Q: What chemical problem does this site on the SEC-C domain-containing protein pose?

A: Its helices and strands mix greasy side chains with histidines and charged groups, so a binder must cover hydrophobic patches while satisfying the polar atoms between them. All structures and binding effects here are predicted by computation rather than measured.

Q: The target sequence is: MKEANLCPCGSGKMYAQCCELYHKNYNAPTCETLMRSRYSAFVFGLIDYLYETTHPSHRTKKLKEEITFTCKGLAWTKLEVLETWQGGENDKVGKVSFRASYVQDGHEGLHGEHSRFKRYGKAWMYVDGEVKGE

The starting design, an 80-residue minibinder, is: QTYYSFFFPFFIFLKNAKNKKSAKKIMELQVSSYKRHRKYMEEEEEDDEEKEERRRRMKKYFKKFKKEFKKTMKKLEKLQ

The predicted pose of the binder on its target:
């Protein structure tokens, strides 16, 4: 029942009724939703989605290569959203703290991040993140 | 606990790099990411202590990354 069709973001919904909606329409309404959809995009290797939801000021020539390298380099296994600061439907800025579990070469690890988001026009965009842990 | 990776930290990839070619590619991408984030921060409208602290932390992280790169390259040279 579960399993191959559940959204990787950990919402408990099927992908088709969760992050896939945003992957098709590029319209995540909140920072948390955007962050969850970007996590799922990394899992599925959706390079264009990750590029287009990155703040335009960060869209350099090497950005797609950075994204591609990251998508190929780790197997993400779990996402836990820890806190949010603003980032709602009526906000212009927001922050999300999360932990993502991964496996690399058979070894488990954790990636913690405090991520910043800003609207560009009506759309939420990822700006940057401060990495925690290790 | 440190600093800015635009997507996920290249630090993880560097620590697990298996050969010099891949370690050099990882460093190249981290340099690109660092320059991109530095430019964004220079162009941000805010000009307060929080921004300066983020800039300092970003610089500190990049210095740590460079140190790890050198350590990794030495280790990989011995595995020829």
């Amino acid at each position: 029942m579960k399993e191959a069709n559940l959204c990787p973001c950990g919402s408990g919904k099927m992908y088709a009724q969760c992050c896939e909606l945003y992957h098709k329409n590029y319209n995540a309404p909140t920072c948390e939703t955007l962050m969850r959809s970007r996590y799922s995009a990394f899992v599925f290797g959706l390079i264009d989605y990750l590029y287009e939801t990155t703040h335009p000021s960060h869209r350099t020539k090497k950005l797609k290569e950075e994204i591609t390298f990251t998508c190929k380099g780790l197997a993400w296994t779990k996402l836990e959203v820890l806190e949010t600061w603003q980032g709602g439907e009526n906000d212009k800025v927001g922050k999300v703290s999360f932990r993502a579990s991964y496996v690399q070469d058979g070894h488990e690890g954790l990636h913690g991040e405090h991520s910043r988001f800003k609207r560009y026009g009506k759309a939420w965009m990822y700006v940057d993140g401060e990495v925690k842990g290790e | 606990q440190t600093y800015y990776s635009f997507f996920f930290p290249f630090f993880i990839f560097l620590k697990n790099a298996k050969n010099k070619k891949s370690a050099k590619k990882i460093m190249e991408l981290q340099v690109s990411s660092y320059k991109r984030h530095r430019k964004y921060m220079e162009e941000e409208e805010e000009d307060d202590e929080e921004k300066e602290e983020r800039r300092r932390r970003m610089k500190k992280y990049f210095k740590k990354f460079k140190k790890e790169f050198k350590k990794t390259m030495k280790k990989l040279e011995k595995l020829q």

Every mutation is in the binder. One candidate has leucine in place of both Phe8, which lies against target Phe42 and Thr70, and Tyr40, which covers target His55, Ser57, His58 and Val127 and hydrogen-bonds to Lys118. What happens?

A: Predicted binding is much weaker. Leu8 keeps its partners, but Leu40 reaches only target His58. Losing the tyrosine's ring and hydroxyl may be the cost, though neither mutation is isolated.

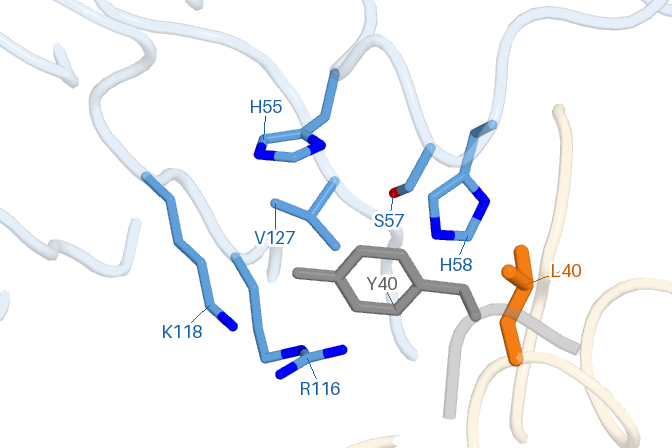
Leucine in place of Tyr40 near target His58 and Lys118, with the old side chain gray, the new one orange and target residues blue. In every panel, a dashed line is a polar contact in that particular model; the description keeps to bonds found in a majority of the models.

Q: What about leucine in place of Phe7 and glycine in place of Arg36? The phenylalanine meets target Phe42 and Ile67; the arginine touches Thr60, hydrogen-bonds to His58 and pairs with Glu66.

A: This is predicted to be strongly deleterious. Leu7 shifts to target Tyr126, and Gly36 only grazes Thr60. Glycine cannot replace the arginine's polar bonds and may also loosen the binder's second helix.

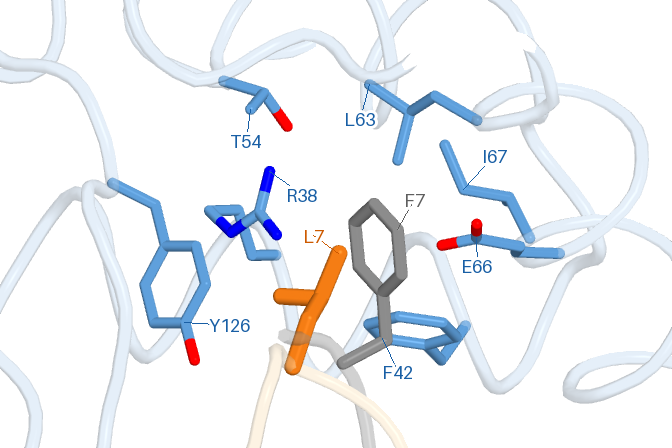
Leucine in place of Phe7, with target Phe42, Ile67 and Tyr126.

Q: Phe6 makes a backbone hydrogen bond to target Tyr126, while Ser32 touches Lys62 and hydrogen-bonds to Glu66. Suppose aspartate goes in place of Phe6 and threonine in place of Ser32?

A: Predicted binding weakens greatly. Asp6 gains a salt bridge to target Arg38, but binder positions 32 and 33 lose their hydrogen bonds to Glu66. The new charge pair apparently does not compensate.

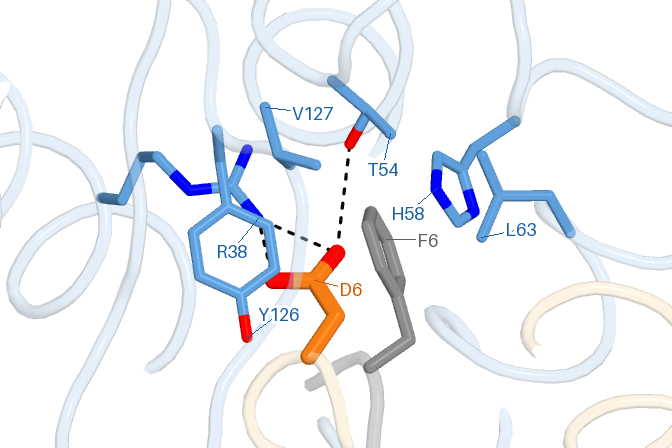
Aspartate in place of Phe6, with target Arg38 and Tyr126.

Q: And arginine in place of Ser5, which only brushes target Glu113 and its neighbours, with leucine in place of Phe6?

A: The pair is predicted to be highly deleterious. Arg5 hardly reaches target Glu130, and Leu6 rests on Val131 without the Tyr126 bond, suggesting that this end of the binder is displaced.

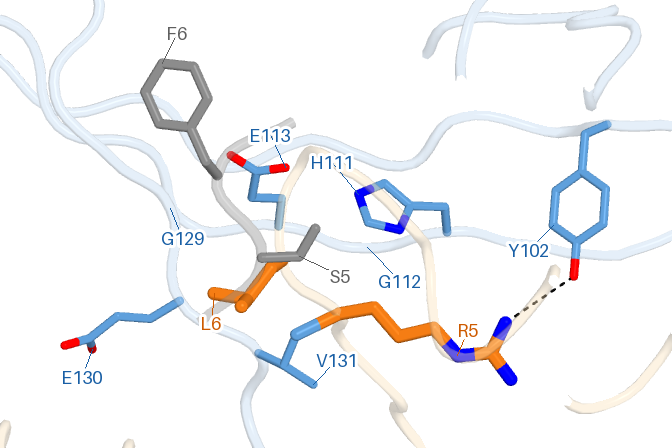
Arginine in place of Ser5 and leucine in place of Phe6 near target Glu130 and Val131, with the old binder laid onto the new pose.

Q: How about glycine in place of Phe8, beside target Phe42 and Thr70, and tryptophan in place of Tyr40, the partner of Lys118?

A: Predicted binding is far weaker. Trp40 covers the same target surface but lacks the Lys118 hydrogen bond, and Gly8 makes almost no contact. Either loss could be responsible.

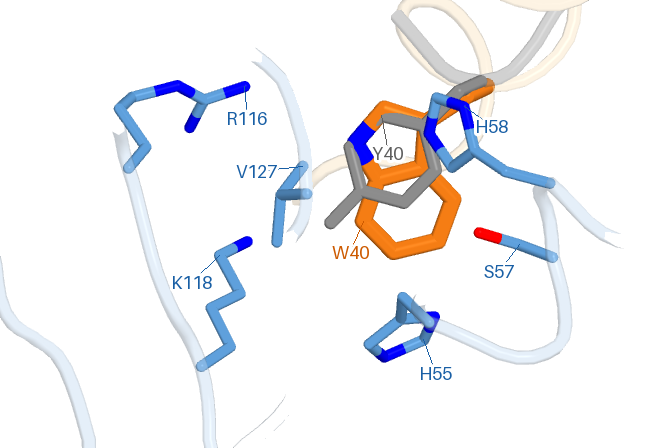
Tryptophan in place of Tyr40, with target His58, Lys118 and Val127.

Q: Phe13 lies across target Phe69, Thr70, Gly73 and Leu74, and Lys18 pairs with Asp105. What does leucine in place of Phe13 do, with arginine in place of Lys18?

A: Binding is predicted to be weaker. Arg18 keeps the salt bridge, while Leu13 loses target Thr70 and several distant contacts slip. These small shifts do not clearly explain the result.

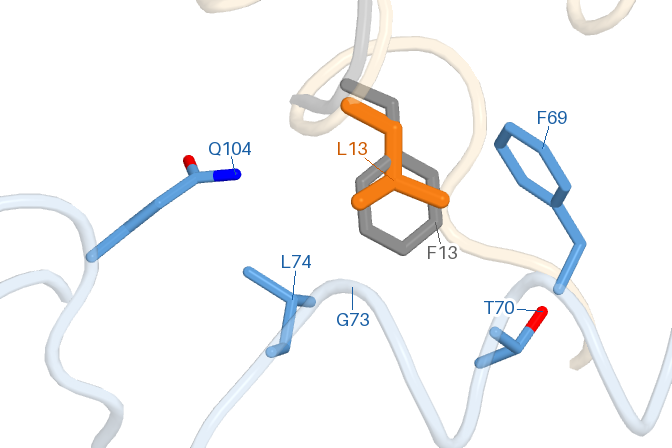
Leucine in place of Phe13, with target Phe69, Thr70, Gly73 and Leu74.

Q: What if leucine in place of Phe13 comes with leucine in place of Pro9, which just skims target His111?

A: That is predicted to be beneficial, and this candidate becomes the working design. Leu9 nestles against target Trp76 and His111, while Leu13 stays on Gly73 and Leu74. Binder Gln1 and Tyr3 gain backbone hydrogen bonds to the target, and Ser5 bonds to Glu113. Since Leu13 also appears in a weaker candidate, Leu9 is the likelier cause: it adds hydrophobic contact and restores the backbone NH that proline lacks.

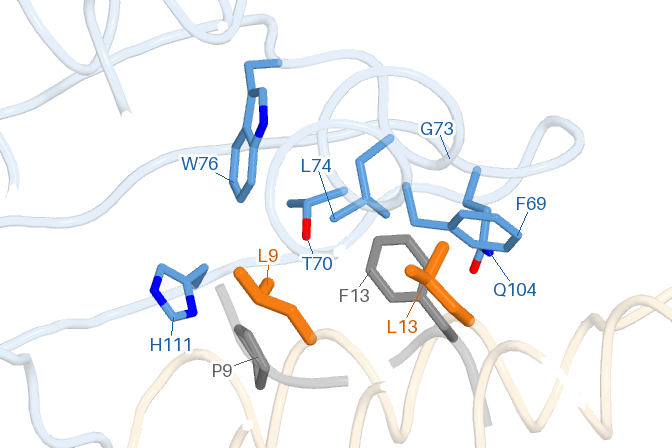
Leucines in place of Pro9 and Phe13, with target Leu74, Trp76 and His111.

Q: In that design, Phe6 sits against target Glu66, and Ile12 against Tyr102. What about glutamine in place of Phe6 and valine in place of Ile12?

A: Predicted binding is stronger, so both mutations join the working design. Gln6 hydrogen-bonds to target Thr70, Val12 keeps Tyr102, and binder Leu9 now reaches Leu74. A neutral amide may suit these polar surroundings better than a ring, though the smaller valine could also help.

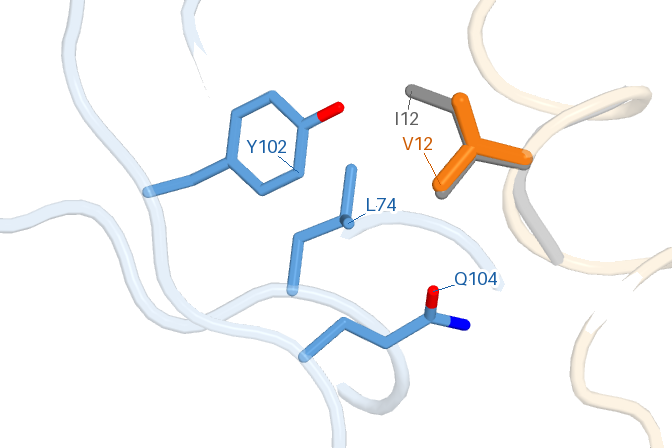
Valine in place of Ile12, with target Leu74, Tyr102 and Gln104.

Q: Ser5 now hydrogen-bonds to target His111, Glu113 and the Gly129 backbone, and Glu44 pairs with Arg116. How does glutamine in place of Ser5 fare, with valine in place of Glu44?

A: The combination is predicted to be severely deleterious. Gln5 bonds to target Glu113 and Tyr126 but loses His111, and Val44 has no lasting partner. Binder Gln6 also releases Thr70. Glutamine may be too long for the serine's niche.

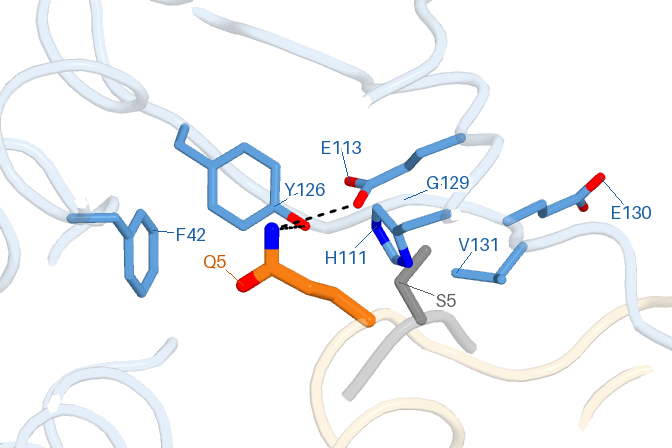
Glutamine in place of Ser5, with target His111, Glu113, Tyr126 and Gly129.

Q: Lys25 touches target Phe69 and pairs with Glu65; Arg54 pairs with Glu130 but sits near the like-charged Arg116. What follows from valine in place of Lys25 and asparagine in place of Arg54?

A: The effect is predicted to be neutral, and the working design stands. Val25 retains target Phe69, Asn54 disengages, and binder Glu45 takes over Arg116 from Glu44. The lost salt bridges may be worth little, or relieved repulsion may offset them.

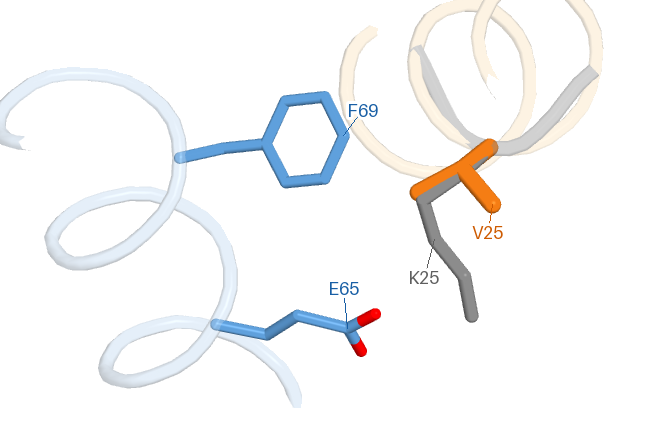
Valine in place of Lys25, with target Glu65 and Phe69.

Q: What about arginine in place of Gln6, the partner of target Thr70, and tyrosine in place of Phe10, which leans on Glu66?

A: Much weaker binding is predicted. Arg6 bonds to target Thr70 and the Glu66 backbone, yet Tyr10 scarcely meets the target and binder Leu9 loses Leu74. The added hydrogen bonding may come at the expense of snug packing.

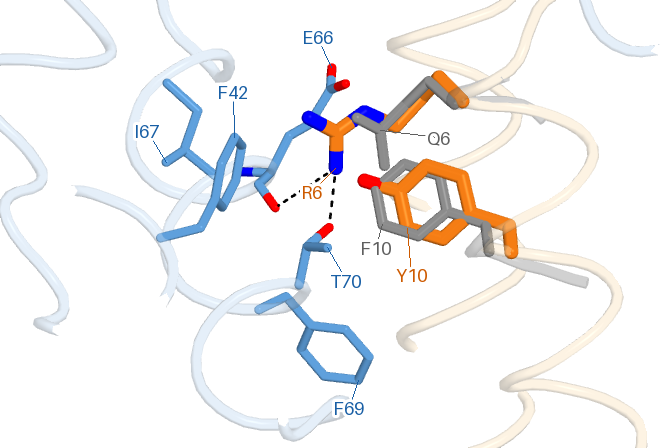
Arginine in place of Gln6 and tyrosine in place of Phe10, with target Glu66, Phe69 and Thr70.

Q: Phe8 now contacts target His111 and Val131, while Ser32 still meets Lys62 and Glu66. And with threonine in place of Phe8 and tyrosine in place of Ser32?

A: Predicted binding is about the same, so neither is kept. Thr8 holds target Val131 and Tyr32 holds Lys62. New contacts from binder Gln1 and Thr2 may balance the loss of His111 and Glu66.

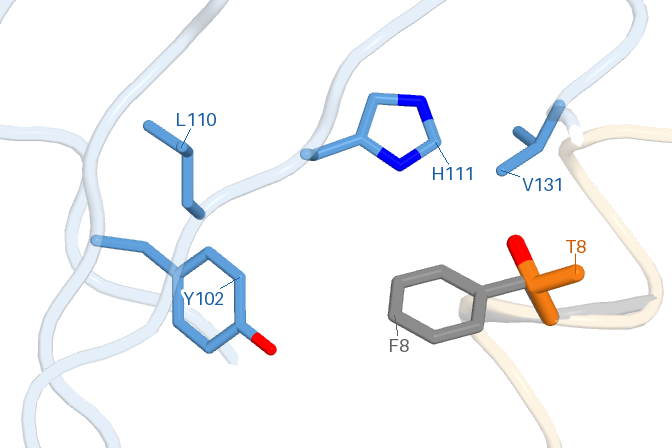
Threonine in place of Phe8, with target His111 and Val131.

Q: Glu28 forms a salt bridge with target Lys62, close to the like-charged Glu65. What of leucine in place of Glu28 and methionine in place of Ser32?

A: This candidate is predicted to be deleterious. Leu28 has no stable contact, and Met32 touches target Lys62 without bonding to Glu66. Tyr32 lacks that bond too in a neutral candidate, so the missing salt bridge is the likelier cause.

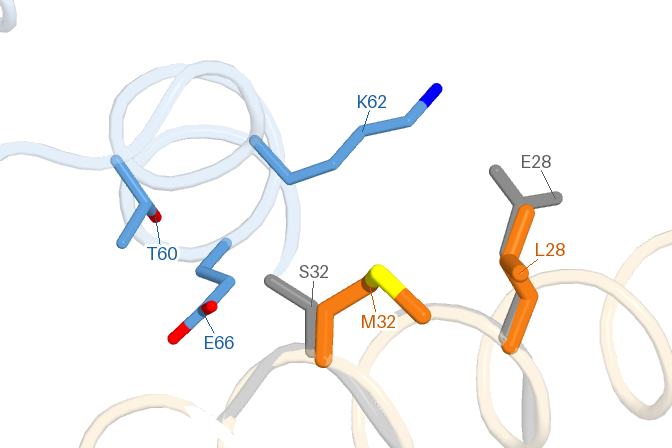
Leucine in place of Glu28 and methionine in place of Ser32, with target Lys62 and Glu66.

Q: Arg36 still links target His58 and Glu66, and Glu44 pairs with Arg116. Suppose aspartate goes in place of Arg36 and leucine in place of Glu44?

A: Predicted binding becomes far weaker. Asp36 turns to target Thr60 and the Lys61 backbone, and Leu44 finds no partner. Both salt bridges vanish, and a negative charge probably sits poorly near Glu66.

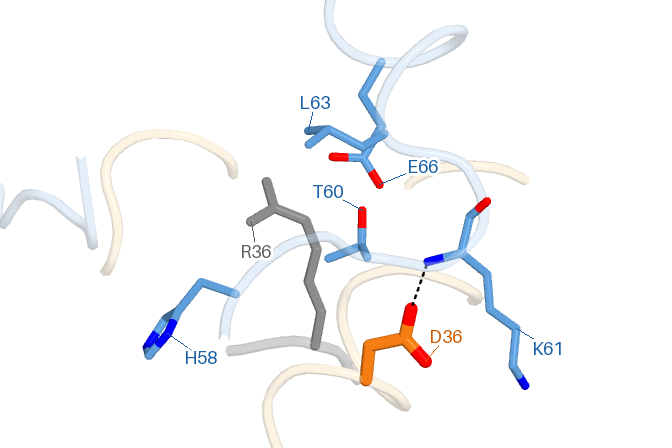
Aspartate in place of Arg36, with target His58, Thr60, Lys61 and Glu66.

Q: How about histidine in place of that arginine, with glutamine in place of Ser5, the partner of target His111, Glu113 and Gly129?

A: Together they are predicted to be strongly deleterious. His36 keeps only target Thr60, and Gln5 bonds to Glu113 and Tyr126 while losing His111 and Gly129. Both polar networks are disrupted, so either could account for it.

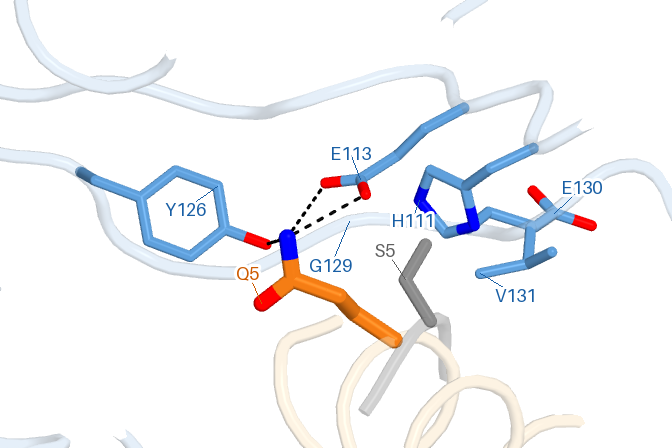
Glutamine in place of Ser5, with target His111, Glu113 and Gly129.

Q: Phe10 touches target Glu66, and Ser22 is just within reach of Phe69. What about tryptophan in place of Phe10 and valine in place of Ser22?

A: These are predicted to be neutral and are not carried forward. Both new side chains contact target Phe69, and Trp10 keeps Glu66. Binder Lys25, Ile26 and Leu29 already cover Phe69, so more coverage may add little.

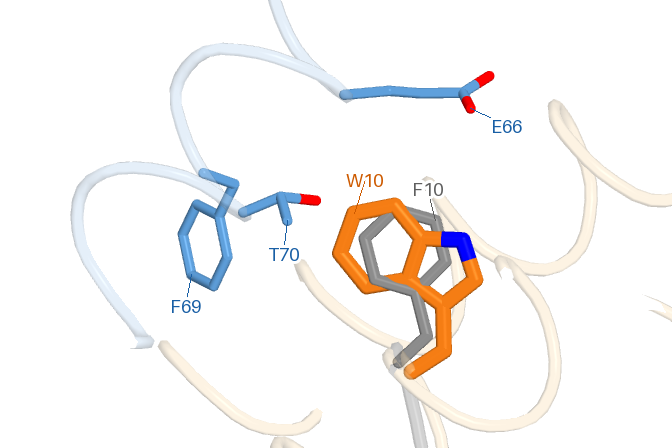
Tryptophan in place of Phe10, with target Glu66, Phe69 and Thr70.

Q: And phenylalanine in place of Arg36 with serine in place of Glu44, the respective partners of target Glu66 and Arg116?

A: Predicted binding is weaker. Phe36 lies along target His58, Arg59 and Thr60, while Ser44 makes no persistent contact. The ring's packing may partly offset the missing polar bonds, since other candidates replacing this arginine lose more.

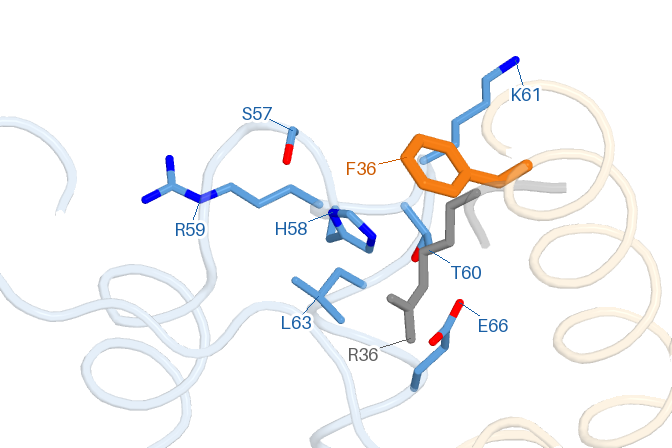
Phenylalanine in place of Arg36, with target His58, Arg59, Thr60 and Glu66.

Q: Which design is best overall?

A: The one with glutamine in place of Phe6, valine in place of Ile12, and leucines in place of Pro9 and Phe13. Its predicted binding is much stronger than the starting design's, and its modelled interface is confident.

Its sequence is: QTYYSQFFLFFVLLKNAKNKKSAKKIMELQVSSYKRHRKYMEEEEEDDEEKEERRRRMKKYFKKFKKEFKKTMKKLEKLQ

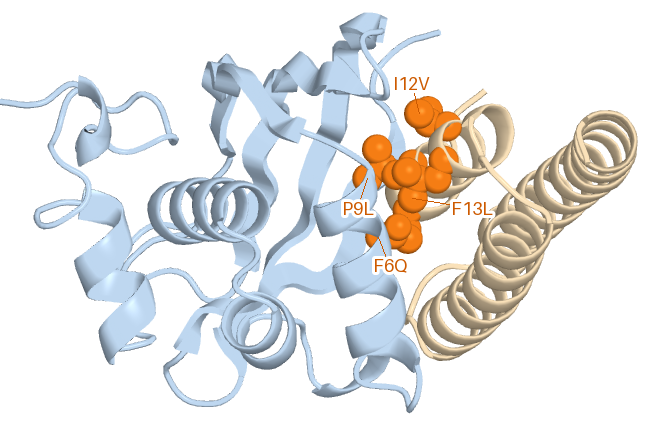
The whole final complex, with the target pale blue, the binder pale orange and side chains that differ from the start as orange spheres.

Q: What does this target want from a binder?

A: Mutations come in pairs, so individual roles are inferred. In the binder's first helix, the predictions favor aliphatic side chains at 9, 12 and 13 against target Leu74, Trp76, Tyr102 and His111. They also favor a small serine at 5, bonding to target His111, Glu113 and Gly129, and a neutral glutamine at 6 for Thr70.

In the second helix, they favor Glu28 opposite target Lys62, Arg36 linking His58 and Glu66, and Tyr40 with its ring on Val127 and its hydroxyl toward Lys118. Binder positions 8, 22, 25, 32 and 54 look more tolerant in this pose.

They disfavor proline at 9, long side chains at 5, charges at 6, and replacing Arg36 or Tyr40. An acid near target Arg116 seems worth keeping, whereas extra bulk against Phe69 brings no predicted gain.